Editing a minibinder against an archaeal PhoU-related protein

The starting design was a 75-residue helical minibinder that laid its second helix across a mostly helical face of the target, an archaeal phosphate transport regulator related to PhoU. Nothing was measured here: all structures and outcomes came from computational prediction.

Target sequence: MGLKEWILPQDKHFFNMLENESQNVLDGSTAFLDLLNNYESIKEKQQKIKDIEHQGDDFVHEIFEELNKTFITPIDHEDISKLASAFDDVLDYIDGTATRLVLYDIQKPEENMLKLAEVLLKQATELNQALSGLRNIKNPKEIERRCIEVNRLENIADDLYKTSVADLFKRKDAIEIMKLKEVYERLEFATDKCEDAANVISDIVVKNS

Starting binder sequence: MSERRVIRIIRRVSQGDHRVYGDIQYAYHLYQKLRRRGAGRREIRRFQRETVRKLGRKYRLSRRQRRLLRRLFRP

Structure prediction before any mutation:
Amino acid sequence: MGLKEWILPQDKHFFNMLENESQNVLDGSTAFLDLLNNYESIKEKQQKIKDIEHQGDDFVHEIFEELNKTFITPIDHEDISKLASAFDDVLDYIDGTATRLVLYDIQKPEENMLKLAEVLLKQATELNQALSGLRNIKNPKEIERRCIEVNRLENIADDLYKTSVADLFKRKDAIEIMKLKEVYERLEFATDKCEDAANVISDIVVKNS
Amino acid sequence: MSERRVIRIIRRVSQGDHRVYGDIQYAYHLYQKLRRRGAGRREIRRFQRETVRKLGRKYRLSRRQRRLLRRLFRP
Repeated sequence: MGLKEWILPQDKHFFNMLENESQNVLDGSTAFLDLLNNYESIKEKQQKIKDIEHQGDDFVHEIFEELNKTFITPIDHEDISKLASAFDDVLDYIDGTATRLVLYDIQKPEENMLKLAEVLLKQATELNQALSGLRNIKNPKEIERRCIEVNRLENIADDLYKTSVADLFKRKDAIEIMKLKEVYERLEFATDKCEDAANVISDIVVKNS
Repeated sequence: MSERRVIRIIRRVSQGDHRVYGDIQYAYHLYQKLRRRGAGRREIRRFQRETVRKLGRKYRLSRRQRRLLRRLFRP
């Protein structure tokens, strides 16, 4: 039995908590895409996303409390905290986007908002799968491949964002431009935070392989 | 403030105590959420004062350590 197969009871708990947070990011991304695709009763759908974000806050708080109690962890304390924070930031940006759609009374989603939400859901799916591989790293190249895919998807999101903002500046209503630009910014920030999470997972694999 | 500077401040205040380090990291995470959500200077200053007081009492932080924390949570 090798050292990397030895798992303390607390090790399982940390991976369970991180997986709960990752699933919450996937749930939030899914709920957000549904909000855009079925653009009715958006205040109720925004409240659902807010509830998911609040549940994510609780998961992150639990992770930090457990880190405070635990001297020896399965991976570096700093890596656990960075990953938990990045996941929570994704949810925070998703919630912030949904909130702005309601607050700014956006009448219908823009096509590129849907495309960004689809990219975000793909990123969340890849992260969820990559994270599940961290419990017992048997295929580090597969985990790295998923992290590279998250980074590639962020490049697509950045290009979608830039194109969308350029198109916005062709419009004549400055207030409309400002409102929609804030929505696009939050979506792109969410995809950027997914890339941050992927980079942390990649670092964990390198350190523990 | 860069991530490198943030980590350096947290390490200087925590002085190898992982409990202090973790609580400051969590507080900084909450601070970043407040700023991201558009909290005004008054609200951030209130967060700063309350957080520094709470952590300072919990871990009996020195005046110097509390001053470093205030820099971390700048309005």

At one end of that helix, binder H18 rested against target N68, F71 and H77, while binder H18, R19 and D23, along with Y59 from the third helix, hydrogen-bonded to target N68. In the middle, binder Y26 lay against target H61 and F64, Q25 hydrogen-bonded to target S81, and H29 to target S85 and D88. At the other end, binder K33, R36 and R37 faced an acidic patch formed by target E53, D57, D88, D89 and D92. From the first helix, binder E3 and R11 made salt bridges to target K82 and E78, respectively. Each variant was made from the best design so far, the incumbent, and compared with it.

The first variant, Y26Q/K33R, ranked far lower than the starting design. It could not be placed reliably on the target, so only the old contacts offered clues. Glutamine lacks the ring that lay against target H61 and F64, and arginine, though still positive, may have fitted less well than lysine among target E53, D57 and D88.

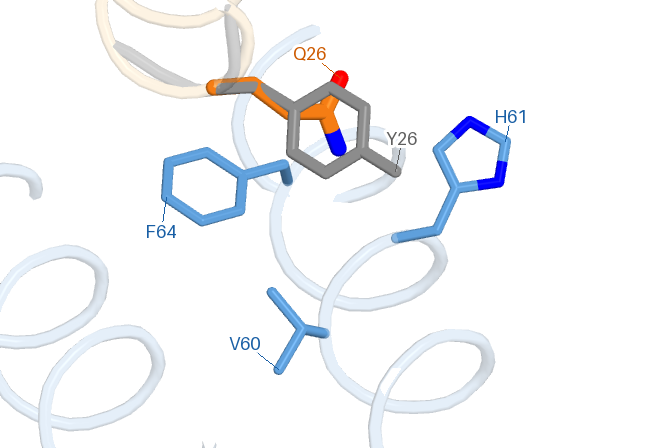
Y26Q overlaid on the earlier pose, with the old side chain gray, the new one orange, and target V60, H61 and F64 blue. Here and below, any dashes link polar atoms that lie close in one sampled model; some don't hold up in repeat predictions, and the text doesn't count them.

Q25M/R37W was predicted to be strongly deleterious, and its binding position was uncertain. Both edits put hydrophobic groups where the second helix had polar partners. Methionine is a poor substitute in a hydrogen bond to target S81, and tryptophan cannot form salt bridges to target E53 and D92.

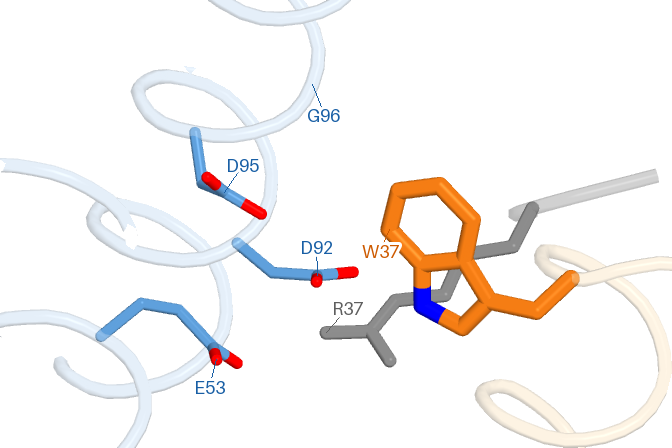
R37W beside target E53, D92, D95 and G96.

With E3Q/H29L, predicted binding was much weaker. No dependable complex emerged. The first edit removed the charge that paired with target K82, while the second replaced a hydrogen-bonding ring with a hydrocarbon, plausibly an unsuitable neighbor for target S85 and D88.

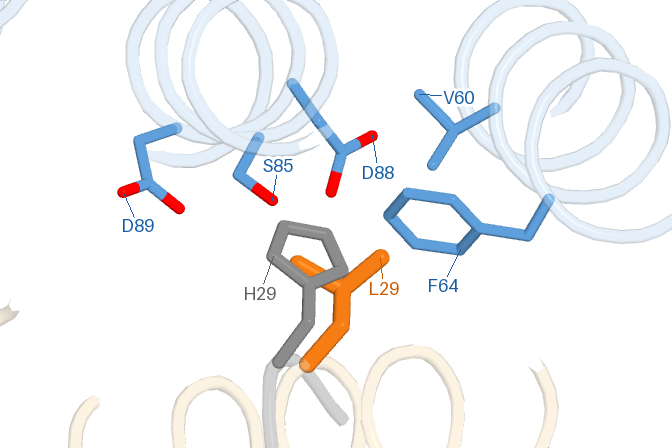
H29L with target V60, F64, S85, D88 and D89.

E3M/Q25L was expected to reduce affinity sharply. These nonpolar side chains could preserve neither the salt bridge to target K82 nor the hydrogen bond to target S81. Whether they found other partners was unknown, because the binder's placement was unresolved.

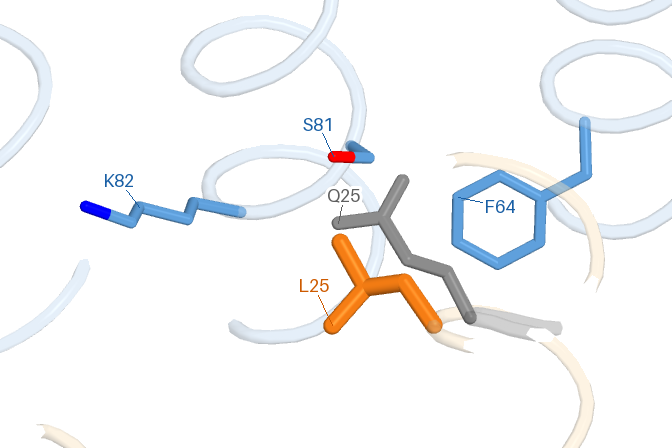
Q25L near target F64, S81 and K82.

The variant Y26Q/R36K ranked far below the incumbent and gave no trustworthy pose. Binder R36 had bridged to target D89 and D92 while lying against, and hydrogen-bonding to, target Y93. Lysine keeps the charge but lacks the flat guanidinium group suited to those combined roles. The loss of the binder's Y26 ring could equally have been responsible.

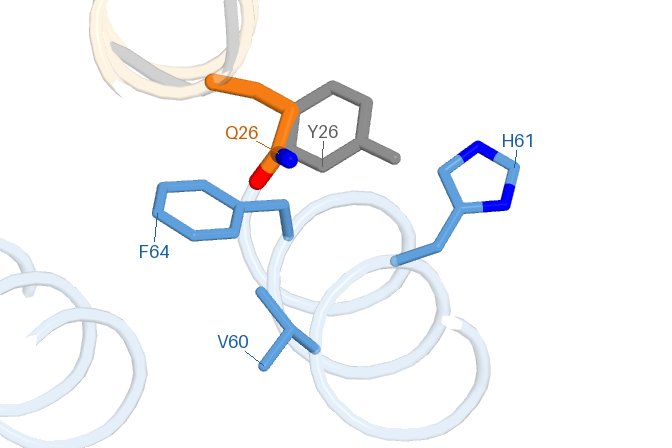
Y26Q superimposed on the earlier pose, with target V60, H61 and F64.

For Y26M/K33R, binding was predicted to be far weaker, with the geometry left in doubt. Methionine is hydrophobic but may have been a poor replacement for a flat ring against target H61 and F64. K33R was only ever tried alongside an edit at binder position 26, so its own effect remained unknown.

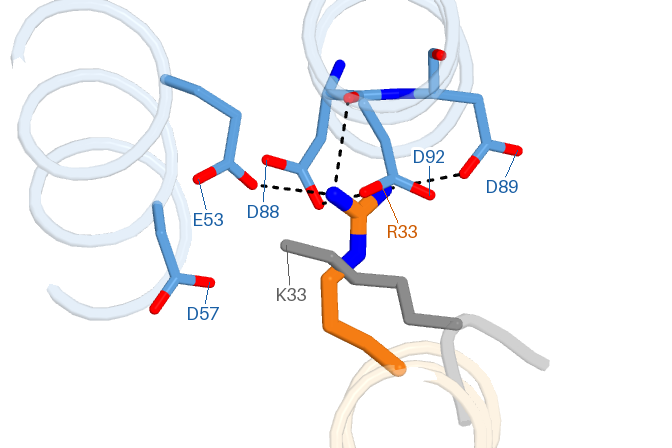
K33R among target E53, D57, D88, D89 and D92.

R36S/R37Q was predicted to be highly deleterious. Although no reliable arrangement was obtained, the chemistry suggested a cause: both neighboring positive charges were gone, and with them the means to form their salt bridges to target E53, D89 and D92.

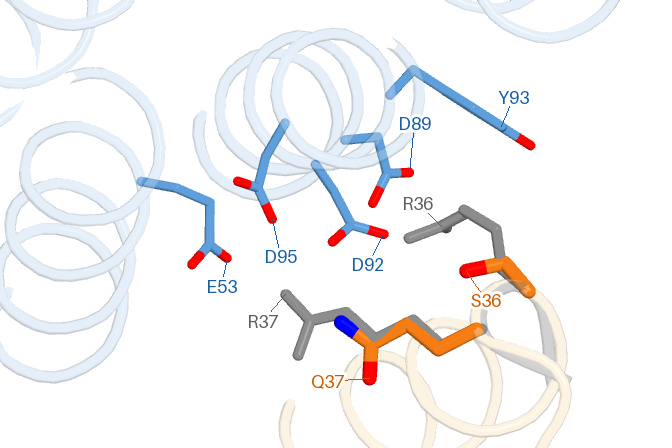
R36S/R37Q laid onto the earlier pose, beside target E53, D89, D92 and Y93.

E3G/R36K ranked much lower, and its contacts could not be assigned. Glycine removed the partner of target K82 and may also have loosened the binder's first helix. Lysine again offered less hydrogen-bonding capacity than arginine toward target D89, D92 and Y93.

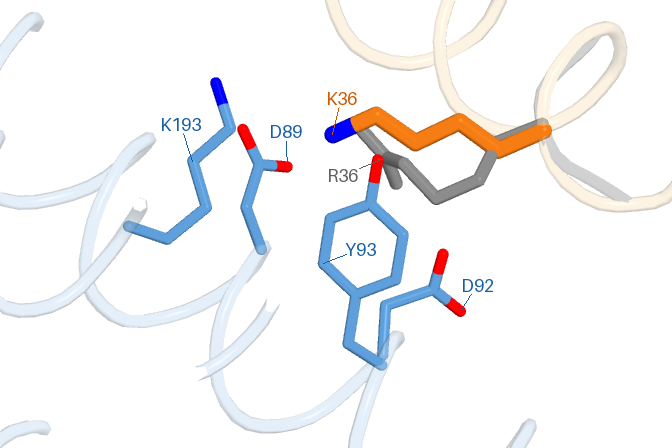
R36K overlaid on the earlier pose, with target D89, D92, Y93 and K193.

The pair Y21R/Y26N was expected to reduce affinity greatly, and left the binding mode unclear. Binder Y21 had only grazed target E78, which arginine could in principle complement. The likelier cost was asking a short, polar asparagine to cover target H61 and F64, though the edits were not separated.

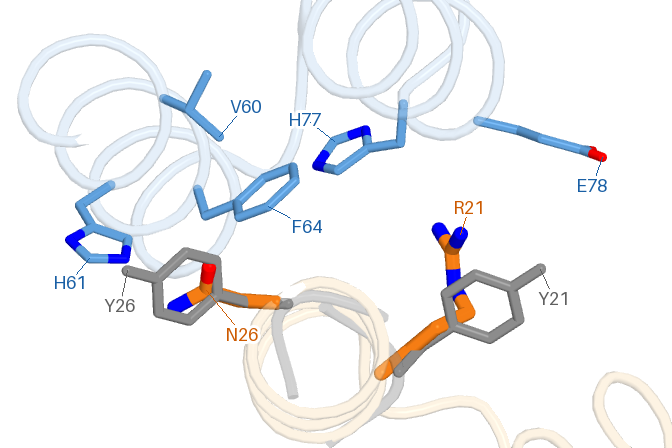
Y21R/Y26N with target V60, H61, F64, H77 and E78.

Q25H/H29R made predicted binding much weaker. The model settled on no convincing placement. Binder H29 had fitted closely against target S85 and D88, where arginine may have been too long despite its favorable charge. Histidine at binder position 25 might also have missed the hydrogen bond to target S81.

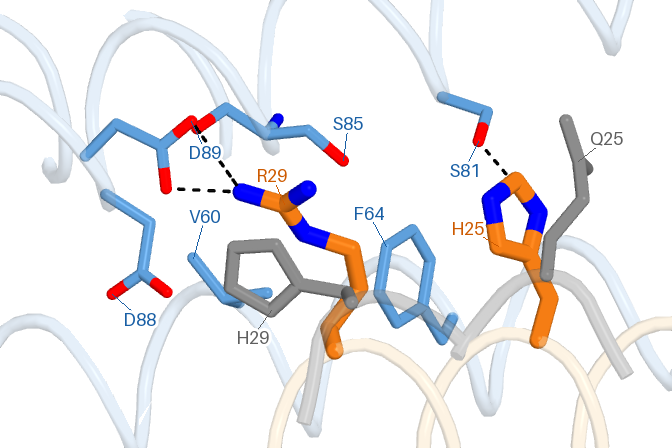
Q25H/H29R near target F64, S81, S85, D88 and D89.

G22E/D23Q ranked lower than the incumbent, again without a well-defined pose. Binder G22 had made only glancing contact with target F64, so glutamate probably brought a charge toward a hydrophobic surface. The neighboring edit may have disturbed the hydrogen bond from binder D23 to target N68.

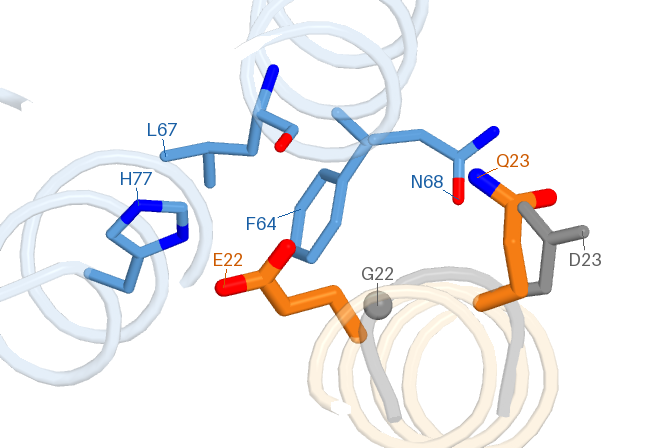
G22E/D23Q beside target F64, L67, N68 and H77.

Y26F/R37G was predicted to be severely deleterious, and its interface could not be described with confidence. Phenylalanine retained a ring for target H61 and F64, losing only the hydroxyl. Glycine gave up the salt bridges to target E53 and D92 and tends to destabilize helices, making it the more plausible, though unproven, cause.

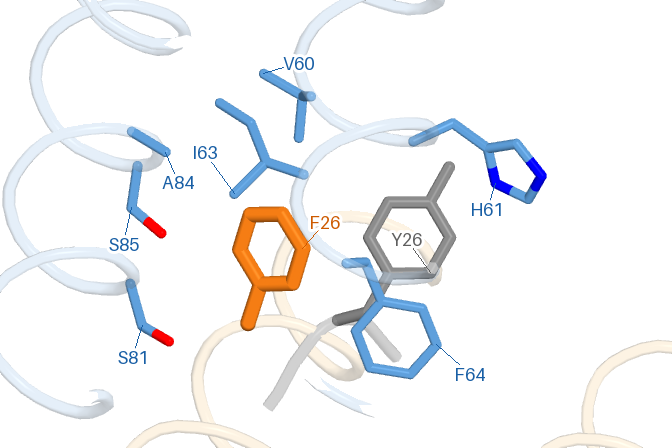
Y26F with nearby target residues including V60, H61, I63 and F64.

Q25W/H29K ranked far lower, leaving the starting design as the incumbent. With no secure pose, the reasons were speculative. Tryptophan may have been too bulky beside target S81, or flexible lysine may have failed to reproduce histidine's fit against target S85 and D88.

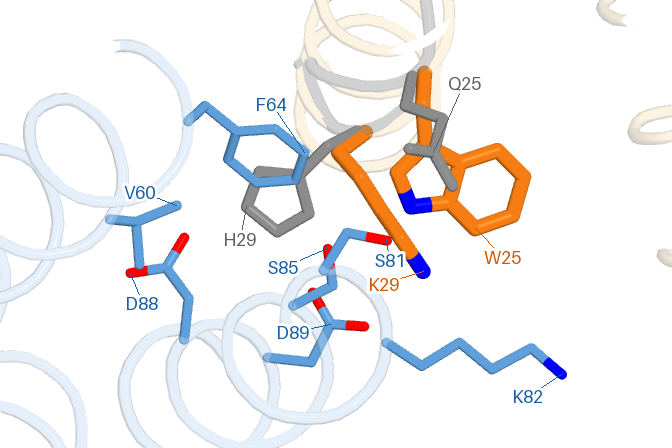
Q25W/H29K superimposed on the earlier pose, with target F64, S81, K82, S85 and D88.

H18Y/Q25F was expected to enhance affinity greatly, and it became the incumbent. Binder Y18 kept histidine's packing against target N68, F71 and H77 and extended it to target T70 in the loop, although the hydrogen bond to the target N68 backbone was not seen. Binder F25 exchanged a hydrogen bond to target S81 for packing against target F64, S81, K82 and S85. Broader aromatic coverage probably explained the gain, but neither edit could be credited alone. The hydrogen bond to target S81 was evidently dispensable here, so the earlier losses involving binder position 25 may have reflected side-chain shape or the accompanying edits.

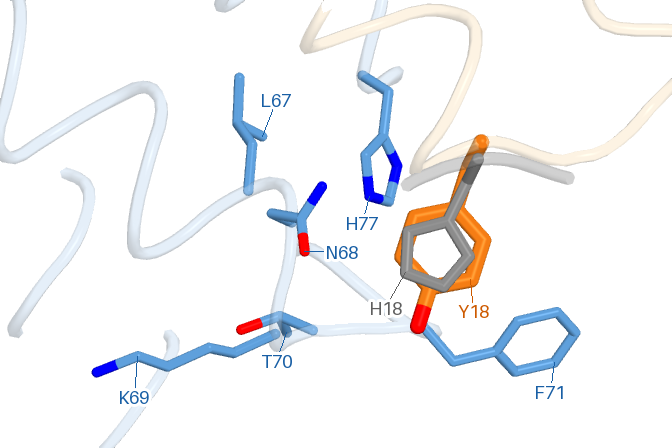
H18Y beside target L67, N68, K69, T70, F71 and H77.

Adding G22V/K58E made predicted binding stronger, and both edits were carried forward with H18Y/Q25F. Where glycine had scarcely reached target F64, binder V22 nestled against target F64, L67, N68 and H77. Binder Y18 also gained a hydrogen bond to the target N68 backbone. On the binder's third helix, K58 had only brushed target N68, and E58 had no lasting contact. Filling a largely hydrophobic gap with valine seemed the likelier explanation, consistent with the earlier loss when glutamate was tried there, but a contribution from K58E could not be excluded.

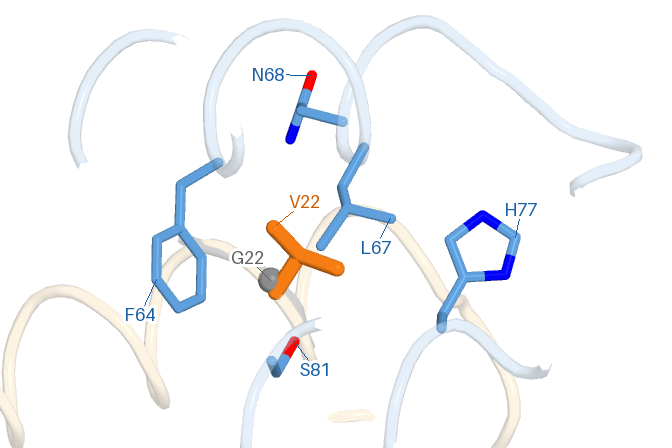
G22V among target F64, L67, N68, H77 and S81.

Y18W/R37H ranked far below this new incumbent. Tryptophan kept tyrosine's packing partners and added target K69, but lacked its hydrogen bonds to the backbone of target N68 and F71. Binder R19 also lost its hold on target N68. At the acidic patch, binder H37 touched and hydrogen-bonded to target D92, replacing salt bridges to target E53 and D92. The extra packing apparently did not offset the polar interactions lost at the two ends of the helix.

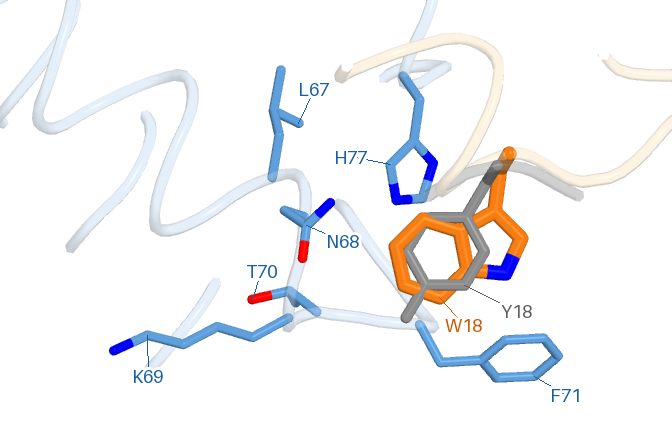
Y18W with target L67, N68, K69, T70, F71 and H77.

Y18Q/V22H was predicted to be strongly deleterious. Binder Q18 contacted only target H77, giving up target N68, T70 and F71. Binder H22 hydrogen-bonded to target H77 and S81 but no longer lay against target F64 or N68, and binder R19 and Y59 lost their hydrogen bonds to target N68. The new polar contacts seemed a poor trade for the network around that asparagine.

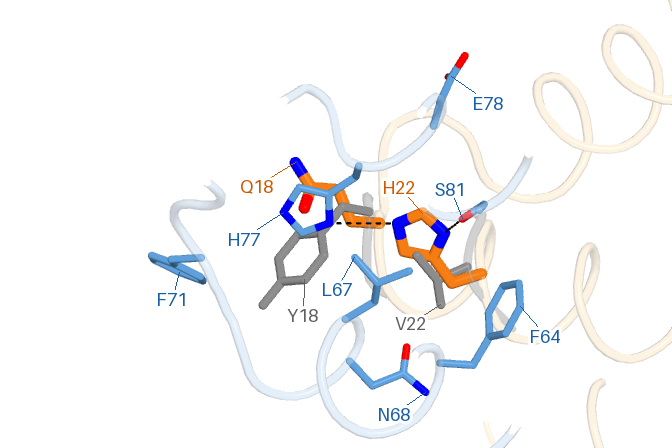
Y18Q/V22H near target F64, L67, N68, F71, H77 and S81.

S14A/R60G was predicted to be roughly neutral, and the incumbent was retained. Binder position 14 lay in the first helix and position 60 in a loop. Neither engaged the target consistently before or after editing, which probably explained the lack of effect.

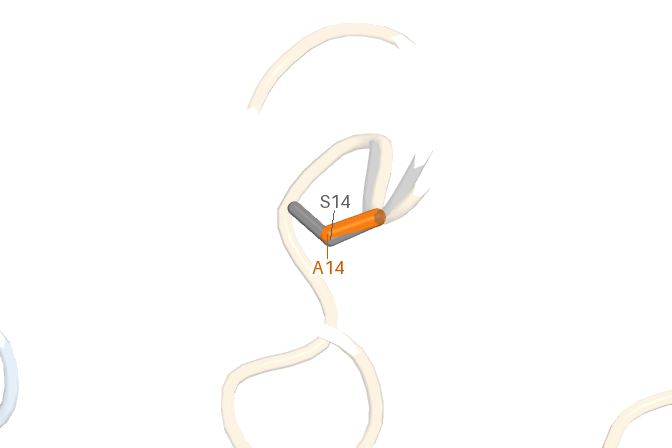
S14A, with no target residue close enough to be drawn.

The best design overall was therefore H18Y/G22V/Q25F/K58E, which ranked far higher than the start and had a confidently predicted interface.

Final binder sequence: MSERRVIRIIRRVSQGDYRVYVDIFYAYHLYQKLRRRGAGRREIRRFQRETVRKLGREYRLSRRQRRLLRRLFRP

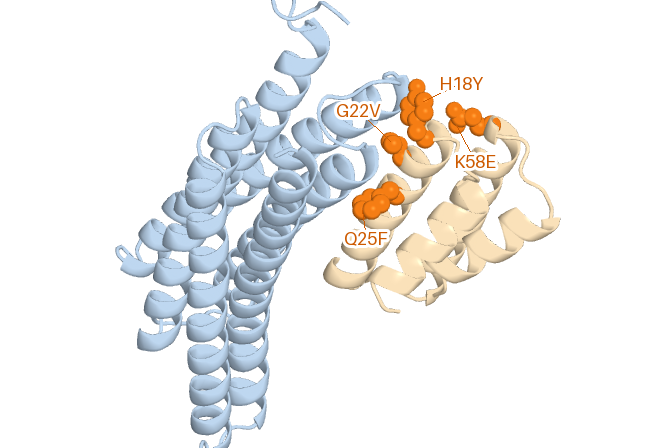
The final complex, with the target pale blue, the binder pale orange, and side chains that differ from the start as orange spheres.

The predictions favored a binder whose second helix matched the changing chemistry along this target face. Near the target's loop, they favored tyrosine at binder position 18, combining packing with backbone hydrogen bonds, supported by binder R19, D23 and Y59 around target N68 and by binder R11 and Y21 at target E78. In the middle, they favored compact V22 and aromatic F25 and Y26 on the binder, gathered around target F64, with binder H29 serving polar target S85 and D88. At the target's acidic patch, they favored retaining binder K33, R36 and R37.

Variants ranked lower when they removed or reshaped those basic side chains, replaced binder H29, took the ring from binder position 26, put charged or polar groups at binder position 22, or used tryptophan at binder position 18 or 25. Because every edit came with a partner, these are tentative cautions for any single position. Overall, the predictions favored filling out the packing around target F64 and the nearby loop while preserving the hydrogen bonds to target N68 and the salt bridges to the acidic patch.